The target is a bacterial Mut7-C RNase domain-containing protein. Its site offers hydrophobic strand residues and exposed backbone, bordered by charged helices and loops.

Target sequence: MTQDASCSLETPIPPRFLADRMVGRLARWLRIVGYDTAYLPQLSPQGLLREGRRQGRVLLTRDTRLLREKDAPPLLFIRDDHFREQLKQVIHECHLTPMTSLFSRCSECNQVLAAVEKETLQGQVPEYVWRTQETFHRCPECHRLYWGATHKDHVLAELRRIGIEG

Starting 72-residue minibinder: PFFQLYLMAMKVLPDASGKARARVYKAYEKNRKRGDLKKQIKAMKKVVIKEAGKKAWKKLAKLIKKYLKAQQ

The two are predicted to dock like this:
């Protein structure tokens, strides 16, 4: 498959995820790389199953007992206990393309980020950030601002460590 | 893309049978490292027919055909 395909290659719609409380850092990283991942650690196991089915989400879990539940949503059993291997597993098994979607979503709220005009942020960020950064995004839910090459460099470094490159 | 095949199989299991769901997932797990999509589809066909019948397999076959067309 080539990148120059004028034949408009279609990318399948990626699954939406629901992470159980055991894989919260995985949920954060899936959001960082742009995938819709709910994290509701307050829900009971039964509540988690019900919410996964209601929302049409794939449940990410390390709890083998959930595999046998009558009303379980589709699920993926997360085999490793370290987030790096967990992220690699989900990306590989679900055929995700993180390089096309990374930095599009709030890691805290799971909302799609909205572009913000730099001029509206004068006085709201440190002067050196305003002077050196041109693009800003804001979460419409928690209002967190996103910029900064250092954060993005860290994420890219982690993706390279697990073998994900553009 | 075997995980997508598992997701499609889950859609055609209309009854909330935990045994059927677990067996479909087990078929995915057993075959996920095999690189032959045709073998993976054959394995999923077997379990879907056994757990949910030929009508469910025909629905799954339509989903698979639609998915593969979208990959072109």
């Amino acid at each position: 498959m080539t990148q120059d395909a004028s034949c408009s290659l279609e990318t399948p719609i990626p699954p939406r995820f629901l992470a159980d409380r055991m894989v919260g850092r995985l949920a954060r990283w899936l959001r960082i790389v742009g995938y819709d991942t709910a994290y509701l650690p307050q829900l009971s196991p039964q509540g988690l199953l019900r919410e996964g089915r209601r929302q049409g989400r794939v449940l990410l879990t390390r709890d083998t007992r959930l595999l046998r539940e009558k009303d379980a949503p589709p699920l993926l059993f997360i085999r490793d206990d370290h987030f790096r291997e967990q992220l690699k597993q989900v990306i590989h098994e679900c055929h995700l393309t993180p390089m096309t979607s990374l930095f599009s979503r709030c890691s805290e709220c799971n909302q799609v980020l909205a572009a913000v005009e730099k001029e509206t942020l004068q006085g709201q960020v440190p002067e050196y950030v305003w002077r050196t950064q041109e693009t800003f995004h804001r979460c419409p839910e928690c209002h967190r601002l996103y910029w900064g090459a250092t954060h993005k460099d860290h994420v890219l470094a982690e993706l390279r460590r697990i073998g994900i490159e553009g | 893309p075997f995980f997508q095949l598992y997701l499609m199989a889950m859609k055609v299991l209309p009854d909330a049978s935990g045994k059927a769901r677990a067996r479909v997932y087990k078929a995915y797990e057993k075959n996920r490292k095999r690189g032959d999509l045709k073998k993976q589809i054959k394995a999923m066909k077997k379990v879907v027919i056994k757990e949910a019948g030929k009508k469910a397999w025909k629905k799954l076959a339509k989903l698979i055909k639609k998915y593969l067309k979208a990959q072109q």

Nothing here is measured: structures and outcomes alike are computed predictions. Each design makes swaps in the baseline, the best binder so far, and they carry forward only if they improve on it.

## Design 1

Phenylalanine 3, resting against target Val58, Leu76 and Cys94, goes to tyrosine, and alanine 70, without a steady contact, to histidine. The pair is expected to weaken the complex. Binder Tyr3 hydrogen-bonds to target Leu75's backbone but leaves Val58, while binder His70 meets target Leu9. The hydroxyl may pull the ring from its hydrophobic seat.

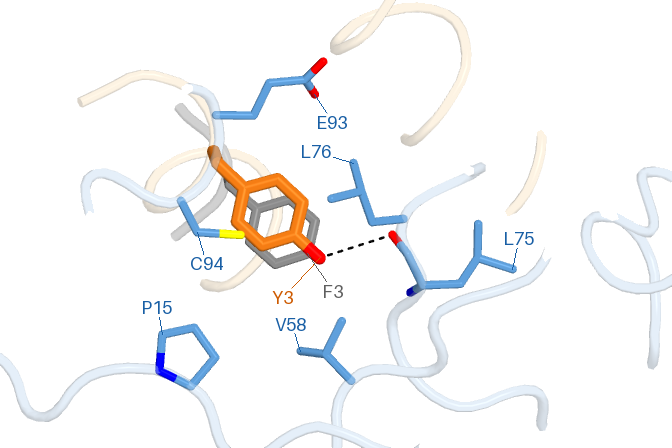
Phenylalanine 3 (gray) to tyrosine (orange), with target Val58, Leu75, Leu76 and Cys94 (blue). The close-ups each come from a single predicted structure, whose polar contacts are dashed; the description keeps to bonds found in a majority of the models.

## Design 2

Proline 1 goes to leucine, arginine 21 to aspartate and alanine 70 to lysine. The proline grazes target His95; the arginine hydrogen-bonds to the target backbone at Lys70 and Ala72. Predicted engagement wanes sharply, leaving no reliable pose. One likely cause is that aspartate cannot donate those hydrogen bonds.

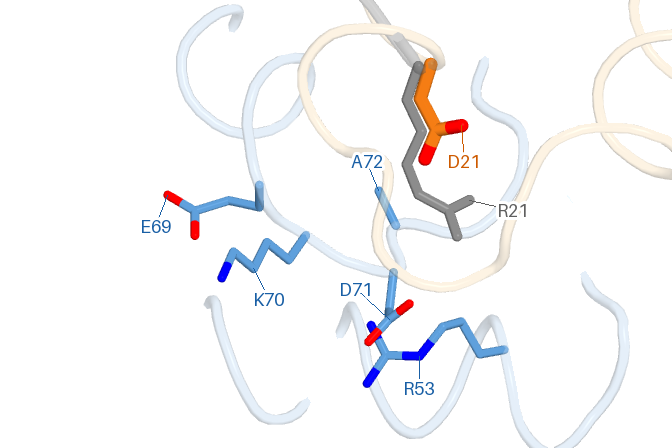
Arginine 21 to aspartate, near target Arg53, Lys70 and Ala72.

## Design 3

Methionine 10, touching target Pro74, goes to alanine, and lysine 11, without a partner, to arginine. The modelled association seems to hold. Binder Ala10 still reaches that proline, suggesting a long side chain is dispensable, and binder Arg11 hydrogen-bonds to target Thr11 without net benefit.

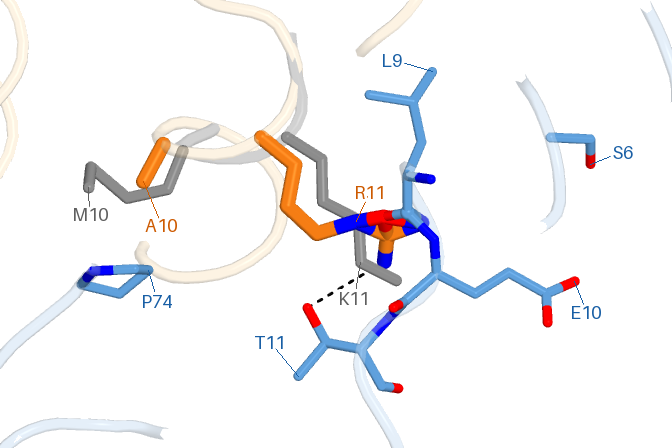
Methionine 10 to alanine and lysine 11 to arginine, overlaid on the new pose by target Pro74 and Thr11.

## Design 4

Serine 17 goes to aspartate, tyrosine 25 to tryptophan and tyrosine 28 to asparagine. The serine lacks contacts. Binder Tyr25 lies against target Leu67, Leu75 and Phe77, bonding to Phe77's backbone, while binder Tyr28 hydrogen-bonds to target Glu93. Against the baseline, predicted binding is greatly diminished, with no dependable placement. Tryptophan may fit poorly, or asparagine may fall short.

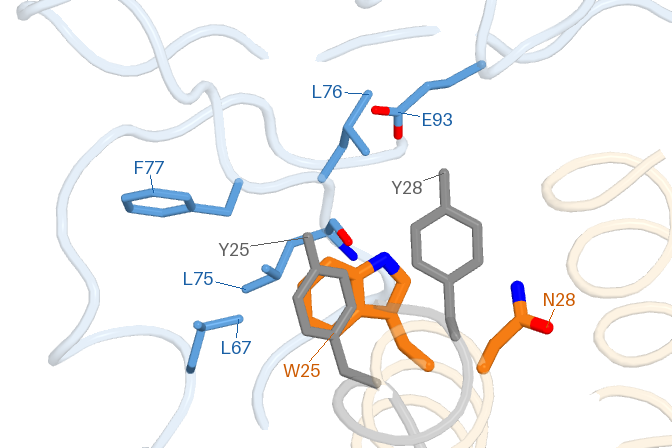
Tyrosine 25 to tryptophan and tyrosine 28 to asparagine, by target Leu67, Phe77 and Glu93.

## Design 5

Tyrosine 6 goes to lysine and arginine 32 to tyrosine. The original tyrosine covers target Pro74 and hydrogen-bonds to Leu75's backbone; the arginine salt-bridges target Glu93. These swaps are expected to weaken the complex severely. No clear pose emerges, plausibly because both ring packing and a charge pair are removed.

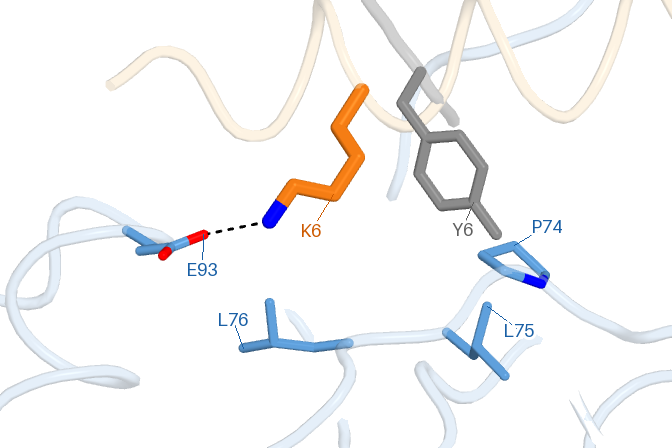
Tyrosine 6 to lysine, beside target Pro74 and Leu75.

## Design 6

Alanine 16, a loop residue against target Lys70, goes to threonine. Computed engagement persists about unchanged. The threonine only brushes target Lys70 and Asp71, and binder Asp15 gains a salt bridge to target Arg53. This loop position appears peripheral.

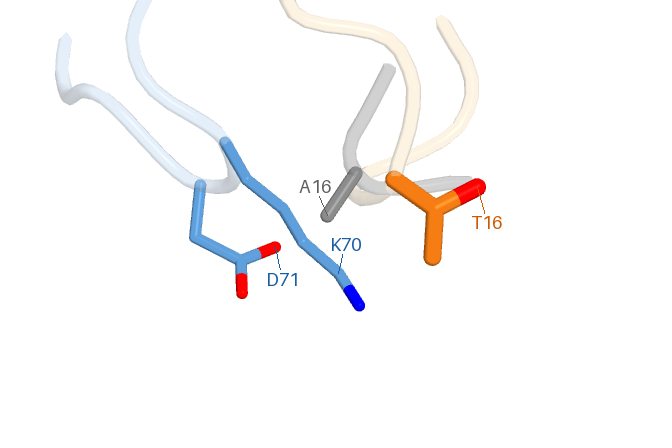
Alanine 16 to threonine, near target Lys70 and Asp71.

## Design 7

Serine 17 goes to valine, tyrosine 28 to leucine and glutamate 29 to leucine. The serine is free, the tyrosine bonds to target Glu93, and the glutamate pairs with target Arg79. The modelled association deteriorates badly, and placement becomes uncertain. Leucines probably suit this charged rim poorly.

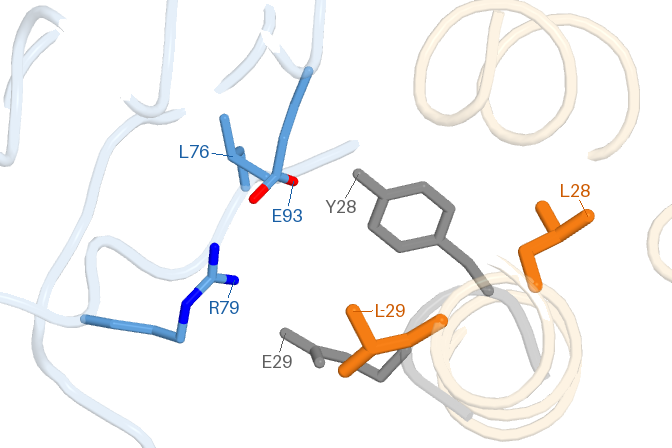
Tyrosine 28 and glutamate 29 to leucines, overlaid on the earlier pose by target Arg79 and Glu93.

## Design 8

Alanine 70, in the fourth helix without a steady partner, goes to valine. Judged against the baseline, this confers essentially no change in predicted binding. Valine finds no partner either, which likely explains it, though binder Pro1 settles against target His95.

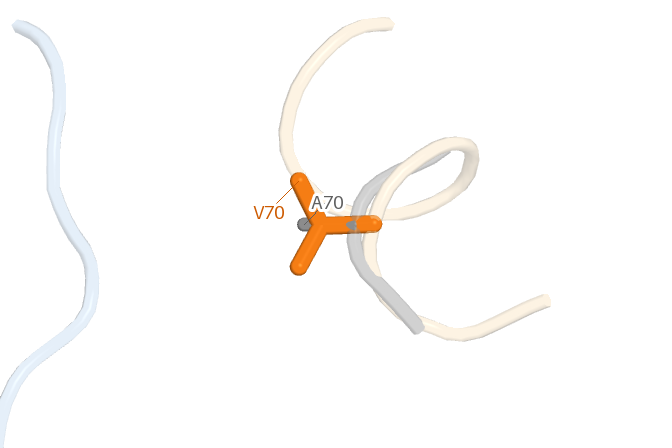
Alanine 70 to valine, with no target residue close enough to draw.

## Design 9

Phenylalanine 3 goes to methionine, tyrosine 6 to tryptophan and arginine 32 to serine. Their target partners include Leu76, Pro74 and Glu93, respectively. A far weaker complex is expected, with no trustworthy pose. Hydrophobic bulk may not replace particular ring shapes, although the lost salt bridge could also matter.

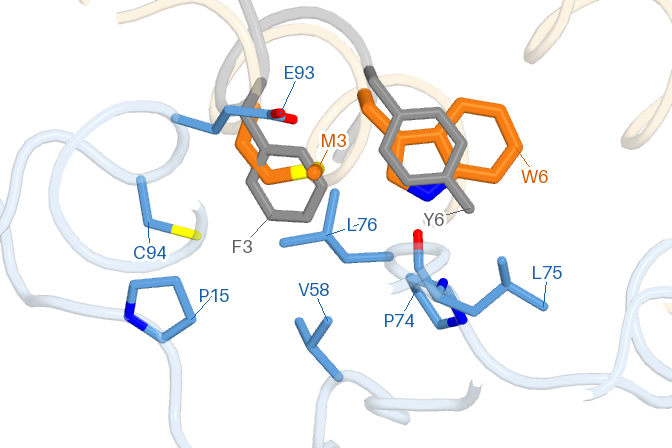
Phenylalanine 3 to methionine and tyrosine 6 to tryptophan, overlaid on the earlier pose by target Pro74 and Leu76.

## Design 10

Proline 14 goes to tyrosine and alanine 70 to lysine; neither original holds a steady contact. Predicted engagement intensifies, and both swaps enter the baseline. Binder Tyr14 lies against target Arg53 and bonds to it through its own backbone, while binder Lys70 salt-bridges target Glu10. Aromatic rings pair well with arginine, but either swap could be responsible.

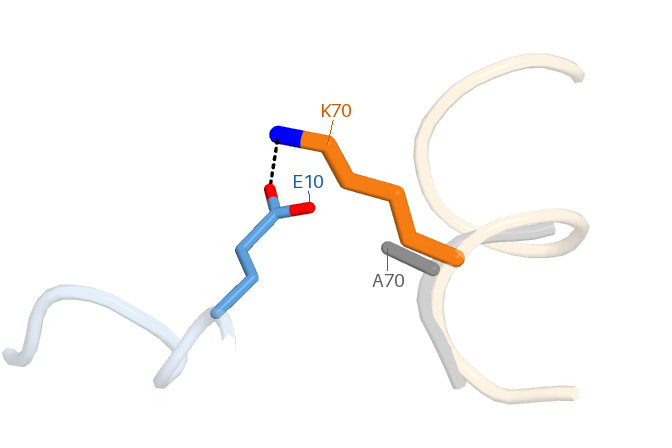
Alanine 70 to lysine, beside target Glu10.

## Design 11

Tyrosine 6, bonded to target Leu75's backbone, goes to phenylalanine, and alanine 22, against target Leu67 and Arg68, to lysine. The computed association deteriorates steeply, without a settled pose. The missing hydroxyl, or repulsion from target Arg68, could explain this.

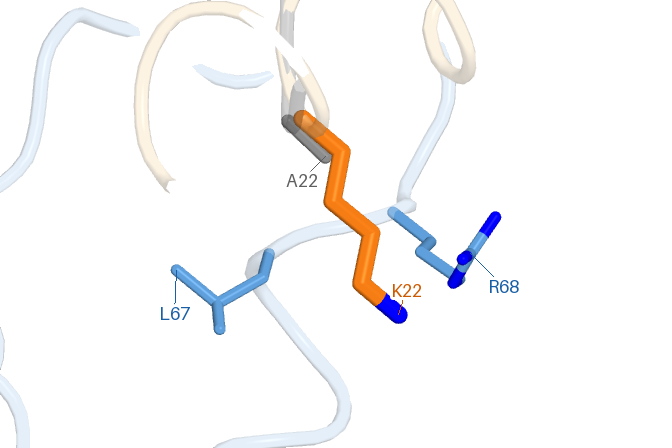
Alanine 22 to lysine, overlaid on the earlier pose by target Leu67 and Arg68.

## Design 12

Arginine 21, now bonded to target Ala72's backbone and close to Arg53, goes to lysine. This confers improved predicted binding and joins the baseline. The lysine bonds to the backbone of both target Lys70 and Ala72, though some packing elsewhere is lost. Its compact charged tip may fit this loop better.

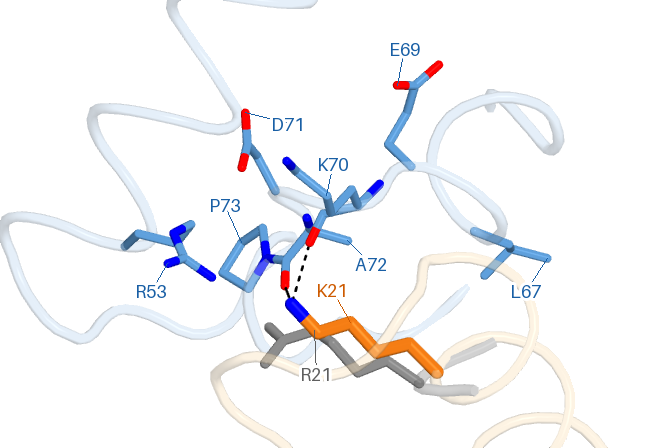
Arginine 21 to lysine, among target Arg53, Lys70 and Ala72.

## Design 13

Glutamate 29 goes to isoleucine and glutamine 71 to leucine. The originals only skim target Arg79 and Pro12, respectively. The swaps are expected to weaken the complex greatly. The isoleucine has no steady partner, the leucine grazes target Glu10, and binder Tyr25 loses target Leu76. These small changes hardly explain the drop.

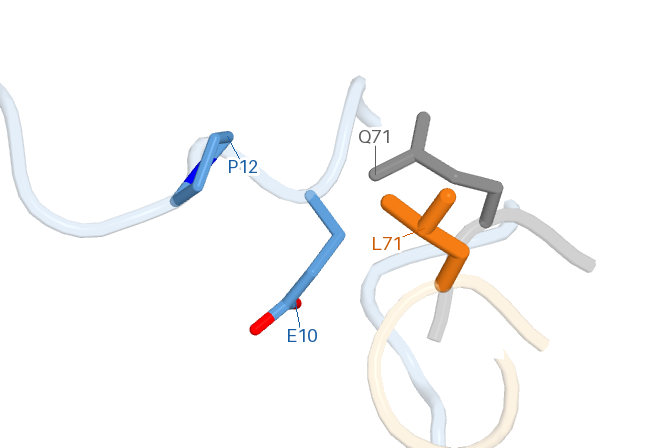
Glutamine 71 to leucine, near target Glu10 and Pro12.

## Design 14

Phenylalanine 3, seated on target Val58, Leu76, Glu93 and Cys94, goes to methionine, as does glutamate 29, which skims target Arg79. Modelled engagement wanes drastically, and no convincing pose remains. A flexible chain may replace the ring poorly, or the acidic charge may matter.

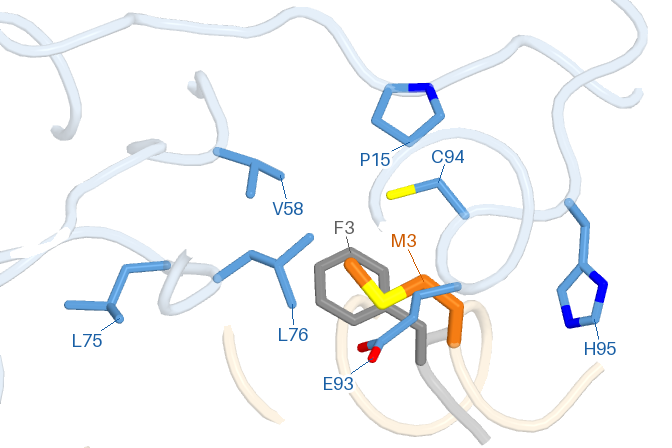
Phenylalanine 3 to methionine, by target Val58, Leu76 and Cys94.

## Design 15

Alanine 22, touching target Arg68, goes to leucine, as does glutamine 40, which lacks contacts. The predicted association seems to improve, and both carry forward. Binder Leu22 spans target Leu67 and Arg68, binder Lys11 and Leu63 gain target Leu9, and binder Leu40 stays unengaged. Fuller packing at position 22 is plausible as the cause, but is not tested alone.

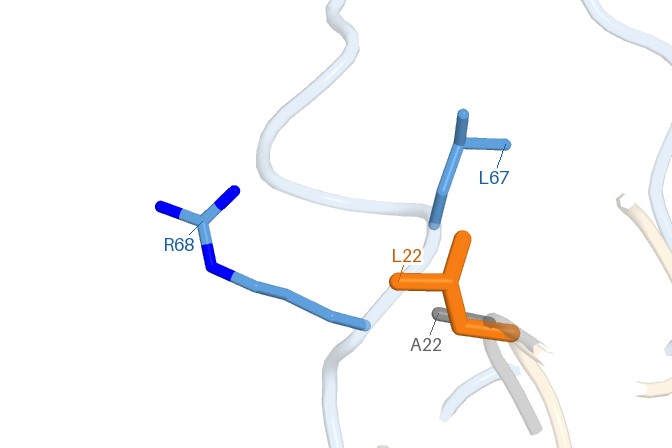
Alanine 22 to leucine, beside target Leu67 and Arg68.

## Design 16

Phenylalanine 3 goes to glutamine, tyrosine 14 to tryptophan and lysine 66 to arginine. The first occupies the patch around target Leu76, the second meets target Arg53, and the third is free. Against the baseline, computed binding is much diminished, with no credible placement. A polar amide on that hydrophobic patch is one suspect.

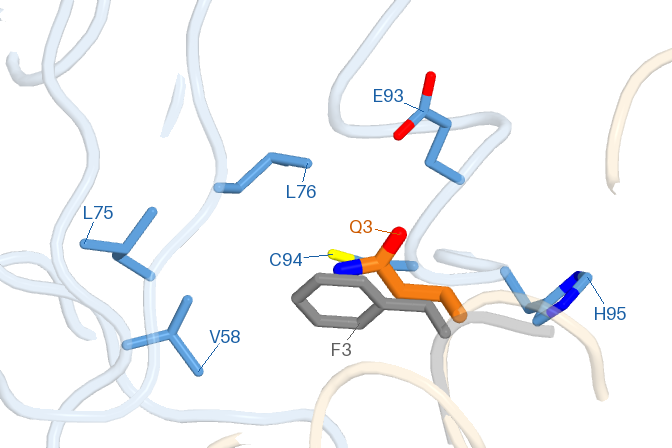
Phenylalanine 3 to glutamine, by target Val58, Leu76 and Cys94.

## Design 17

Proline 1 goes to asparagine, tyrosine 14 to valine and lysine 21 to glutamine. On the target, the originals respectively brush His95, cover Arg53 and bond to Lys70 and Ala72. A much weaker complex is expected, and its pose is unresolved. Losing both ring and charged donor may loosen this side of the interface.

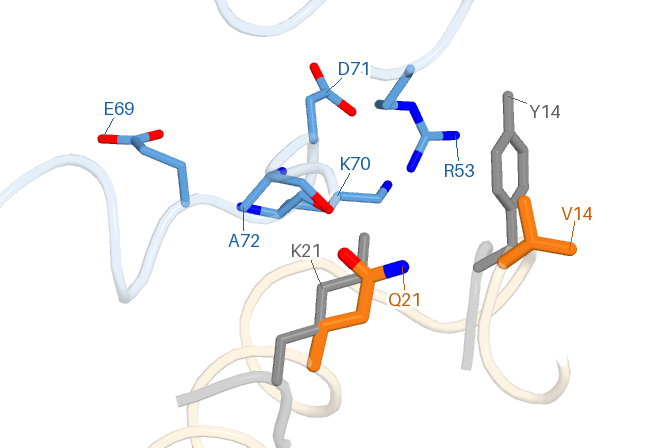
Tyrosine 14 to valine and lysine 21 to glutamine, overlaid on the earlier pose by target Arg53, Lys70 and Ala72.

## Design 18

Tyrosine 6 goes to glutamate, tyrosine 25 to phenylalanine and leucine 63 to glutamine. The tyrosines bond to the target backbone at Leu75 and Phe77; the leucine touches target Leu9. Predicted engagement falls steeply, leaving no reliable arrangement. Removing both strand-binding hydroxyls probably contributes.

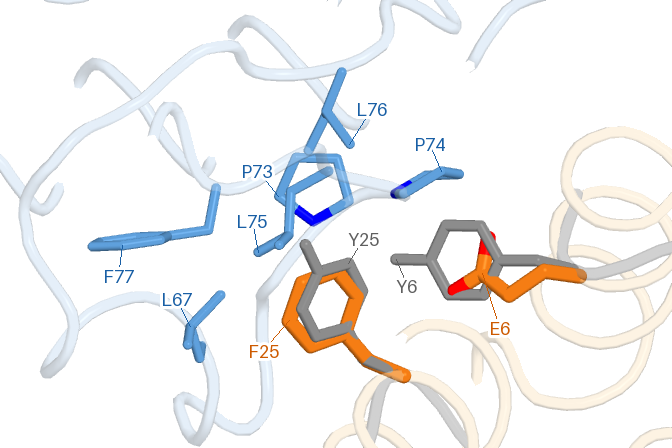
Tyrosine 6 to glutamate and tyrosine 25 to phenylalanine, overlaid on the earlier pose by target Pro74, Leu75 and Phe77.

## Design 19

Lysine 11 goes to glutamine, asparagine 31 to glycine and lysine 70 to alanine. Only the first currently has a steady partner, target Leu9. The modelled association seems to improve, and all three are kept. Binder Gln11 retains that contact and hydrogen-bonds to target Glu10's backbone, while the other two remain unengaged. That bond may help, as may new ones from binder Gln4 and Tyr14 to the target backbone at Cys94 and Arg53.

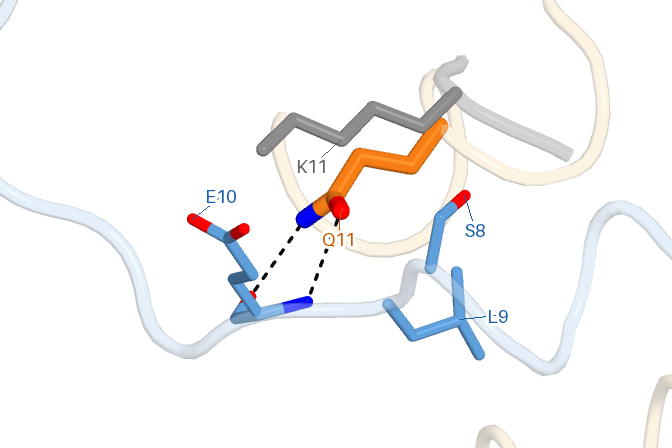
Lysine 11 to glutamine, beside target Leu9 and Glu10.

## What the predictions favor

Design 19 is the best overall, with far better predicted binding than the start: PFFQLYLMAMQVLYDASGKAKLRVYKAYEKGRKRGDLKKLIKAMKKVVIKEAGKKAWKKLAKLIKKYLKAQQ

It carries Gln11, Tyr14, Lys21, Leu22, Gly31 and Leu40, with position 70 back to alanine.

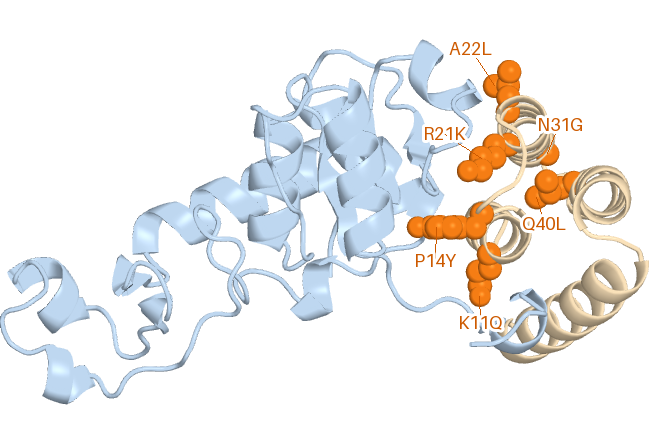
The final complex, target pale blue and binder pale orange, with side chains changed from the start as orange spheres.

The predictions favor an aromatic core on the binder: Phe3 on the hydrophobic patch, and Tyr6 and Tyr25 combining ring packing with hydrogen bonds to the target's strand backbone. Around it, they favor binder Lys21 donating to loop backbone, Tyr14 against target Arg53, binder Leu22 over target Leu67 and Arg68, and binder Gln11 beside target Leu9 and Glu10. Only the gain from binder Lys21 is isolated by a single swap.

Facing target Arg79 and Glu93, they favor keeping the binder's polar Tyr28, Glu29 and Arg32. The warnings all come from combined swaps, but suggest avoiding replacements for the core rings, loss of their hydroxyls, removal of the positive charge at binder position 21, and aliphatic side chains along that charged rim.